Scientist: The target is a flagellin N-terminal domain-containing protein from sulfur-oxidizing symbionts.

Target sequence: MLQISNARVVGIDNEQRLQRQGETLLRMQDLTRNILSDMRNANDSSEGMSRSSVERVIDQMVLLLDAVESEVV

Starting binder: MSSAEEVLEVFEEALEELDSLLEDDLALLRALVELAEEAEDEDEEAAEERIEDERREQADIGYRAAGLIVDIFDAIEELLEEIEDEDEEE

Predicted starting complex, target first:
Amino acid sequence: MLQISNARVVGIDNEQRLQRQGETLLRMQDLTRNILSDMRNANDSSEGMSRSSVERVIDQMVLLLDAVESEVV
Amino acid sequence: MSSAEEVLEVFEEALEELDSLLEDDLALLRALVELAEEAEDEDEEAAEERIEDERREQADIGYRAAGLIVDIFDAIEELLEEIEDEDEEE
Repeated sequence: MLQISNARVVGIDNEQRLQRQGETLLRMQDLTRNILSDMRNANDSSEGMSRSSVERVIDQMVLLLDAVESEVV
Repeated sequence: MSSAEEVLEVFEEALEELDSLLEDDLALLRALVELAEEAEDEDEEAAEERIEDERREQADIGYRAAGLIVDIFDAIEELLEEIEDEDEEE
């Protein structure tokens, strides 16, 4: 038999908001790790950092910034 | 070490710190989810205060993450300048 709880304190809206935050944070972490991996691979290459590699990093950083802005708002 | 190597080191360190901040934020989010799921018999005022405290810490981590992203964009700008200078010298 379930006990009566004060479910209104944490509400369904809070759970939905926390779920969206989690999805955004996981996307931000994945982008960060992909950028790190790409940067390390480019730096380890015998030719060094190329313009195309830097441009790809910029594209990923723009996606990361957009995710951070959606998190704050 | 070269100017480009110095920028790359700053870039990598900022990204590693950002990854650490995001890991911390995910841990706080897991704690908030557990709190929301386990608030069956808790004092309503105490539970609300704990949730609000964790939300404030989560917001602080978000602002620190944004600052690191700005630092990373500054480093990218310096890398682009190094690449353009090399192209001109040839």

Colleague: All structures and effects here are computed, with each outcome drawn from comparing predicted interfaces rather than from measurement.

Scientist: What does F to V at position 11 of the binder do?

Colleague: It ranks better and becomes the baseline. In the binder's first helix, F11 lies against the target's I35, M39 and V57. The smaller valine keeps only M39, while the binder's I76 now reaches V57. The ring may have crowded this hydrophobic patch.

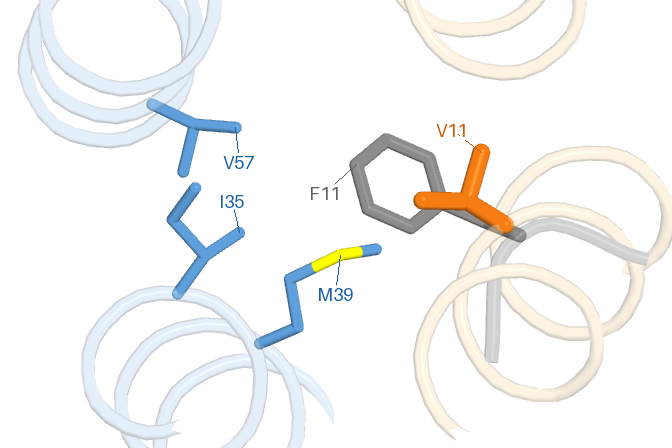
F to V at position 11 beside target I35, M39 and V57, with the old side chain gray, the new one orange and target residues blue. In every panel, a dashed line is a polar contact in that particular model; some don't hold up in repeat predictions, and the text doesn't count them.

Scientist: How about E to D at position 12, E to G at 48 and A to G at 66?

Colleague: They are predicted to be tolerated, and the baseline stays. The shorter acid at 12 keeps the salt bridge to target R40. In the second helix, G48 gives up a contact with target V10, and position 66 only grazes target V68 either way.

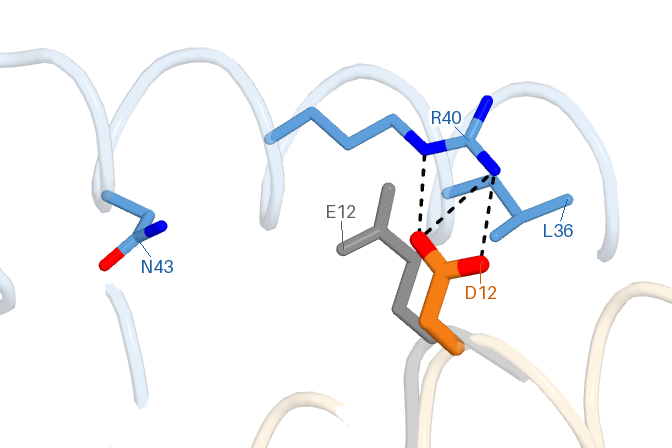
E to D at position 12, with target L36, R40 and N43.

Scientist: And E to H at position 23, E to Y at 40 and E to D at 48?

Colleague: Predicted binding is weaker. The binder's E23 hydrogen-bonds to target Q29 and pairs with R33, whereas histidine merely brushes Q29. Y40 removes a negative charge near target E15 and rests on A7 and R8, but D48 leaves target V10, and the binder's E84 loses its salt bridge to R51. The lost polar contacts may outweigh the gains.

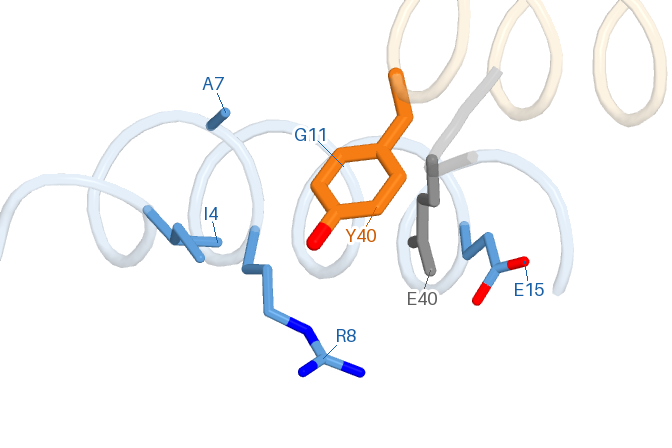
E to Y at position 40, with target I4, A7, R8, G11 and E15.

Scientist: What about R to K at position 55 with I to L at 72?

Colleague: That candidate underperforms in silico. The binder's R55 hydrogen-bonds to target N14 and lies along R17 despite their like charges. Lysine keeps the unfavorable charge without either contact. L72 still meets target M61, but the binder's I69 no longer does, so either edit could be responsible.

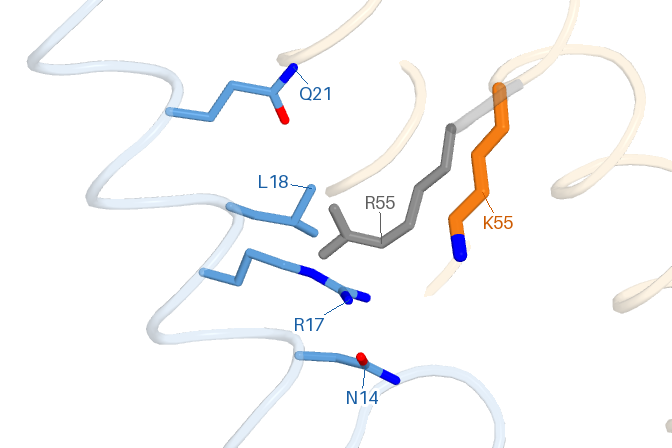
R to K at position 55, with target N14, R17, L18 and Q21.

Scientist: What happens with V to H at position 11?

Colleague: It is a far poorer predicted binder. Valine sits against target M39, while the histidine candidate has no reliable placement on the target. Since valine also beats phenylalanine, I infer that this site prefers a compact, nonpolar side chain.

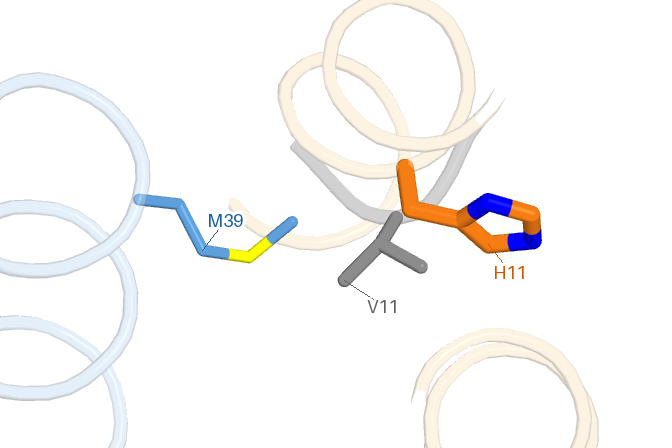
V to H at position 11, with target M39.

Scientist: And E to D at position 23, alone?

Colleague: It ranks about level, so the baseline stands. Aspartate preserves the hydrogen bond to target Q29 and the salt bridge to R33, and the binder's D19 also bonds to Q29. An acid of either length seems to serve.

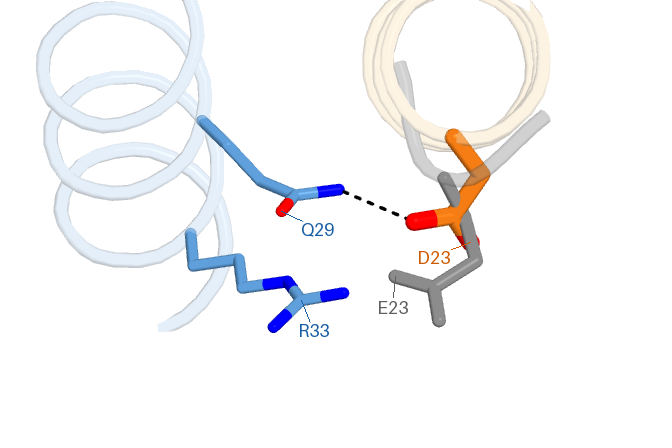
E to D at position 23, with target Q29 and R33.

Scientist: How do D to I at position 25, A to G at 36 and A to V at 66 fare?

Colleague: Predicted binding is essentially unchanged. I25 keeps target L25 and adds V72, and V66 settles against target L65 and V68. G36 loses a faint touch on target E15 and L18, and the binder's E23 parts from R33. The extra hydrophobic contact brings no net gain, and these edits are not kept.

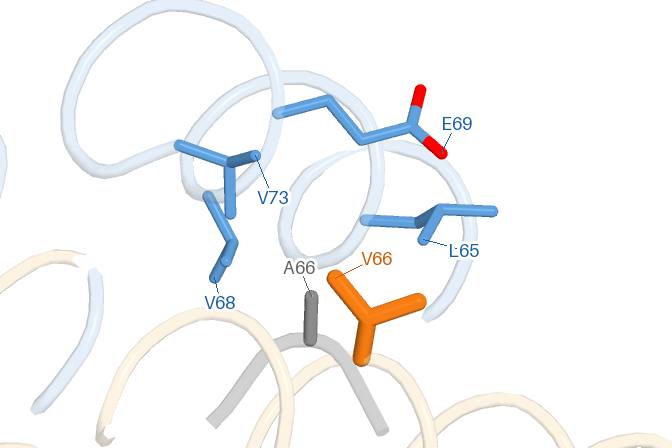
A to V at position 66, with target L65, V68, E69 and V73.

Scientist: What of D to Y at position 19, L to W at 26 and L to E at 29?

Colleague: Together they are predicted to be severely damaging. In the baseline, D19 pairs with target R33, L26 covers target L25 and L26, and L29 covers target L18 and Q21. The candidate has no dependable bound arrangement. Losing a salt bridge, adding bulk and putting charge against a leucine could each contribute.

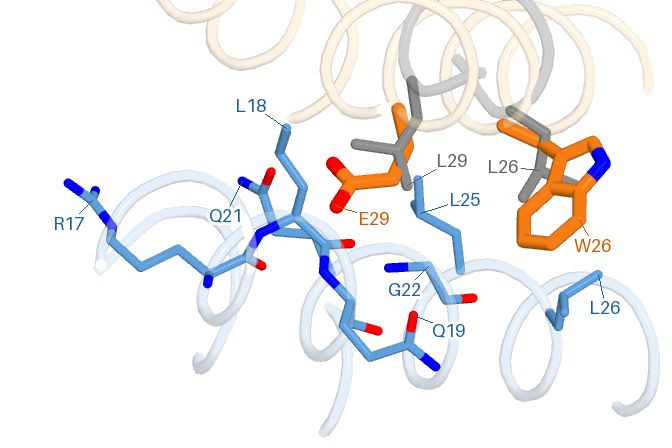
L to E at position 29 and L to W at 26, overlaid on the baseline's pose, with target R17, L18, Q19, Q21, G22, L25 and L26.

Scientist: And L to V at position 26 with Y to N at 63?

Colleague: This one ranks worse. V26 holds target L25 but misses target L26, and N63 hardly reaches target V72, where the tyrosine rested. The binder's E23 also loses both Q29 and R33, although its Q58 gains a hydrogen bond to Q21. The cost may come from several small losses together.

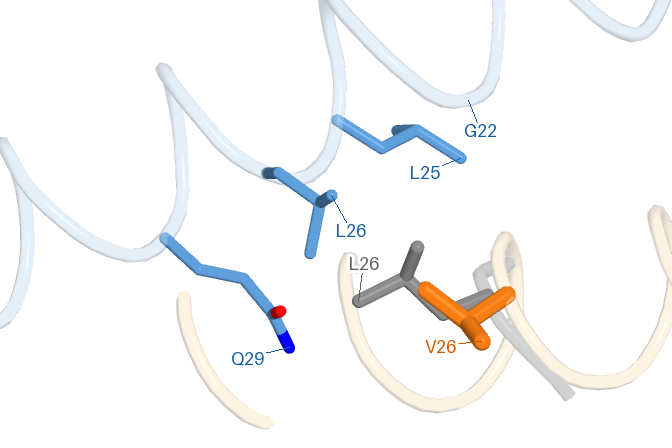
L to V at position 26, with target G22, L25, L26 and Q29.

Scientist: What about E to L at position 23, E to N at 44 and G to S at 62?

Colleague: The result is a poorer predicted binder. L23 touches target Q29, but its side chain can neither hydrogen-bond nor pair with R33. N44 drops target A7, and S62 only skims target V72. Both candidates lacking an acid at 23 do worse, which is suggestive, though each carries other edits.

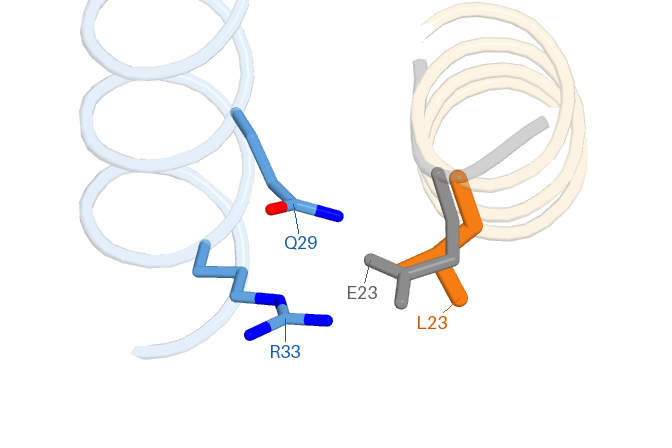
E to L at position 23, with target Q29 and R33.

Scientist: How do E to W at position 16, I to M at 69 and F to H at 73 compare?

Colleague: They underperform the baseline in silico. W16 stays on target L36 but forfeits the salt bridge to R40. M69 keeps target L65 and V68 while losing M61 and L64, and H73 leaves target M61 and V62 for L65. Thinner coverage of this hydrophobic stretch plausibly adds to the cost of the lost charge pair.

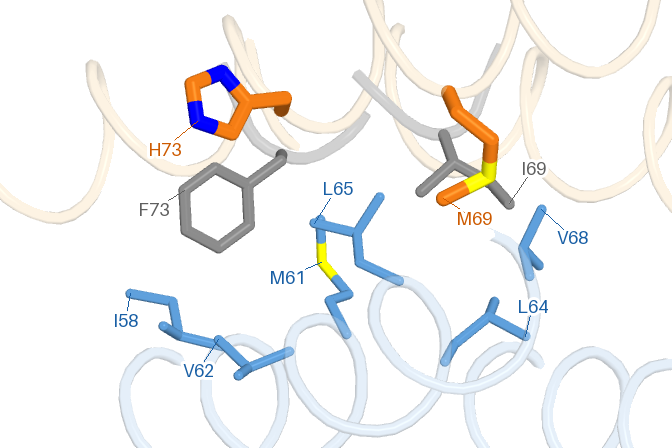
I to M at position 69 and F to H at 73, with target I58, M61, V62, L64, L65 and V68.

Scientist: And L to M at position 32 with G to T at 62?

Colleague: Predicted binding is much stronger, and this becomes the baseline. M32 meets target L18 as leucine did. Where glycine scarcely touched target V68 and V72, T62 rests against E71. The binder's L8 also gains target A42 and a backbone hydrogen bond to N43, although its E23 loses R33. Threonine may fill a gap that glycine and serine leave open, but neither edit is tested alone.

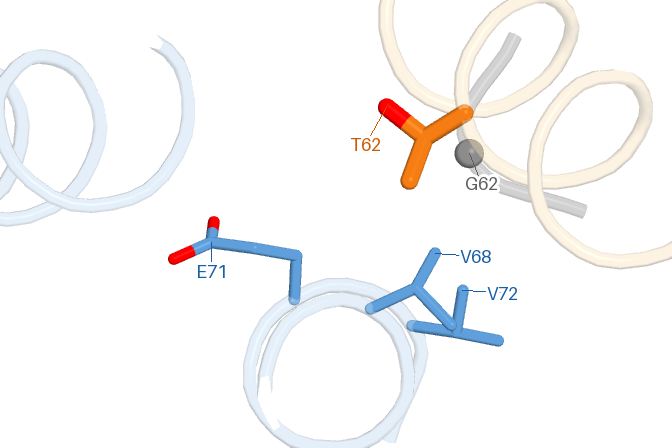
G to T at position 62, with target V68, E71 and V72.

Scientist: What do L to K at position 15 and F to S at 73 do?

Colleague: The candidate ranks far worse. The binder's L15 lies on target I35, L36 and M39, and its F73 on I58, M61 and V62. With lysine and serine, no trustworthy complex emerges. A charge in one hydrophobic patch and a cavity in the other are likely explanations.

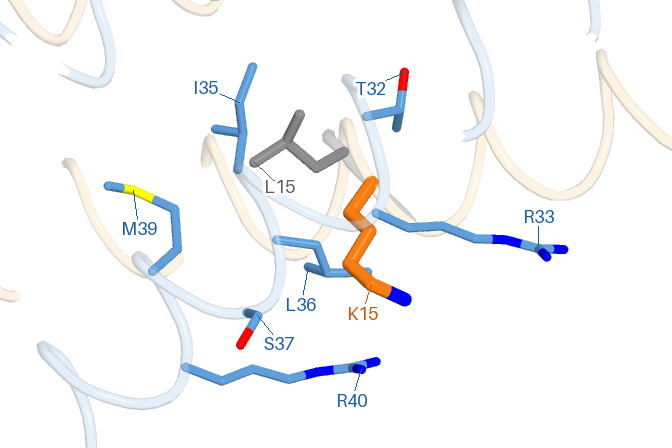
L to K at position 15, overlaid on the baseline's pose, with target T32, R33, I35, L36, S37, M39 and R40.

Scientist: How about A to Q at position 36, E to L at 54 and D to E at 87?

Colleague: They are predicted to be advantageous, and all join the baseline. Q36 lightly touches target G11, N14, E15 and L18, where alanine had no stable contact. Position 54 stays clear of the target, and E87 keeps the salt bridge to target R51. These contacts don't clearly explain the gain.

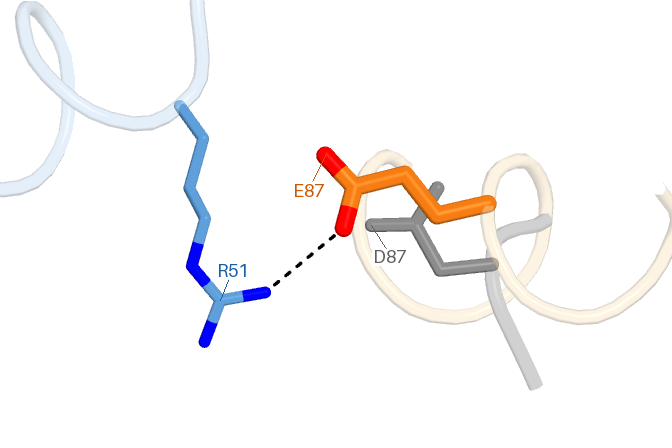
D to E at position 87, with target R51.

Scientist: And L to F at position 22, I to R at 51 and I to L at 76?

Colleague: Predicted binding weakens. F22 keeps target M28 and Q29 and extends to T32, L64 and V68, while the binder's A66 loses V68. L76 retains target V57 and I58 but drops M61, and the binder's position 51 has no lasting contact either way. The ring may crowd the interface despite touching more of it.

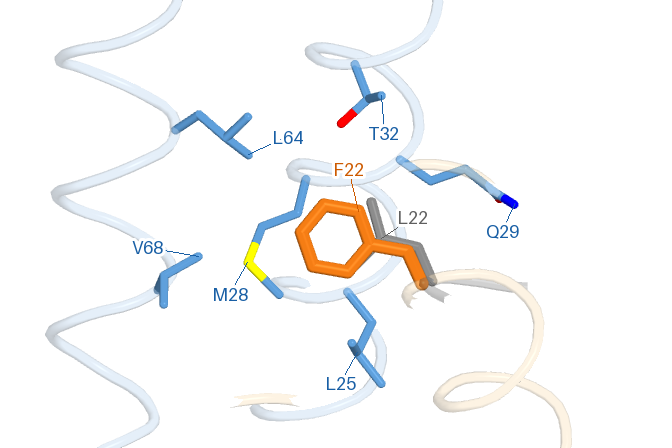
L to F at position 22, with target L25, M28, Q29, T32, L64 and V68.

Scientist: What about L to E at position 26, Y to R at 63 and I to L at 76?

Colleague: The ranking is much the same, so the baseline remains. E26 loses target L26 but keeps L25 and hydrogen-bonds to Q29, perhaps compensating for the bond the binder's E23 gives up. Position 63 is now off the target with either residue. L76 again drops target M61, which suggests that this edit alone does not explain the previous decline.

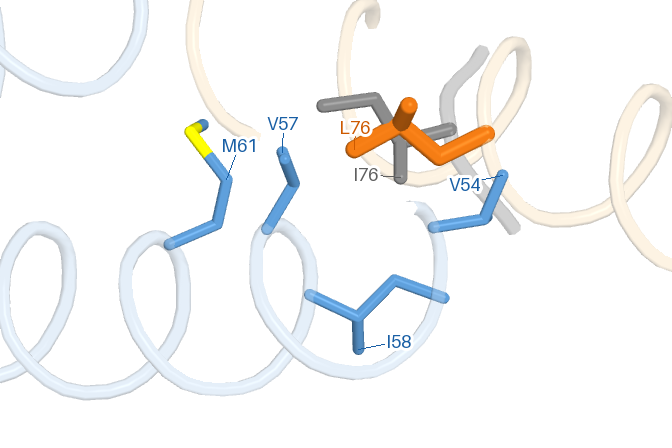
I to L at position 76, with target V54, V57, I58 and M61.

Scientist: Which design is best overall?

Colleague: The current baseline, with V11, M32, Q36, L54, T62 and E87. It ranks far better than the start, and its interface is confidently predicted.

Final sequence: MSSAEEVLEVVEEALEELDSLLEDDLALLRAMVELQEEAEDEDEEAAEERIEDLRREQADITYRAAGLIVDIFDAIEELLEEIEDEEEEE

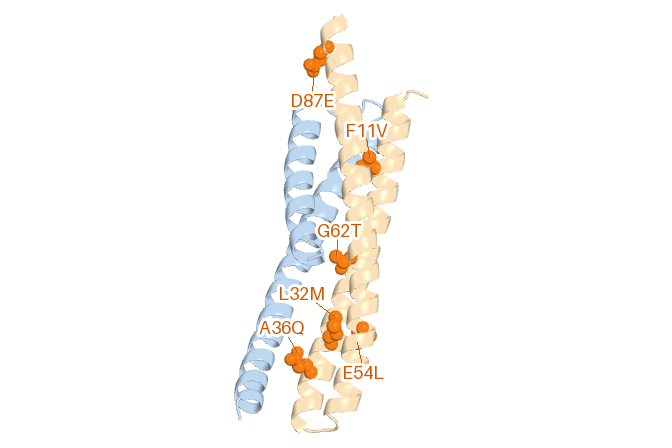
The final complex, with the target pale blue, the binder pale orange and side chains that differ from the start as orange spheres.

Scientist: So what does this target want from a binder?

Colleague: The predictions favor two helices presenting well-fitted hydrophobic side chains. On the binder's first helix, L8, a compact V11 and L15 gather around target M39, while L22 meets M28 and L29 meets L18. On the second, I69, I72, F73, I76 and L80 cover the target's hydrophobic face from V54 to V68. The binder's T62 and M32 are favored as a pair.

Alongside that core, the predictions favor binder acids facing target arginines: 12 and 16 at R40, 19 at R33, and 84 and 87 at R51. An acid at 23 can hydrogen-bond to target Q29. Binder positions 25, 26 and 66 allow some variation.

They disfavor rings at binder position 11. With less certainty, since those edits come in groups, they also disfavor charge at 15 or 29, polar residues at 73, extra bulk at 22, lysine at 55, and removing the acids at 16, 19 or 23.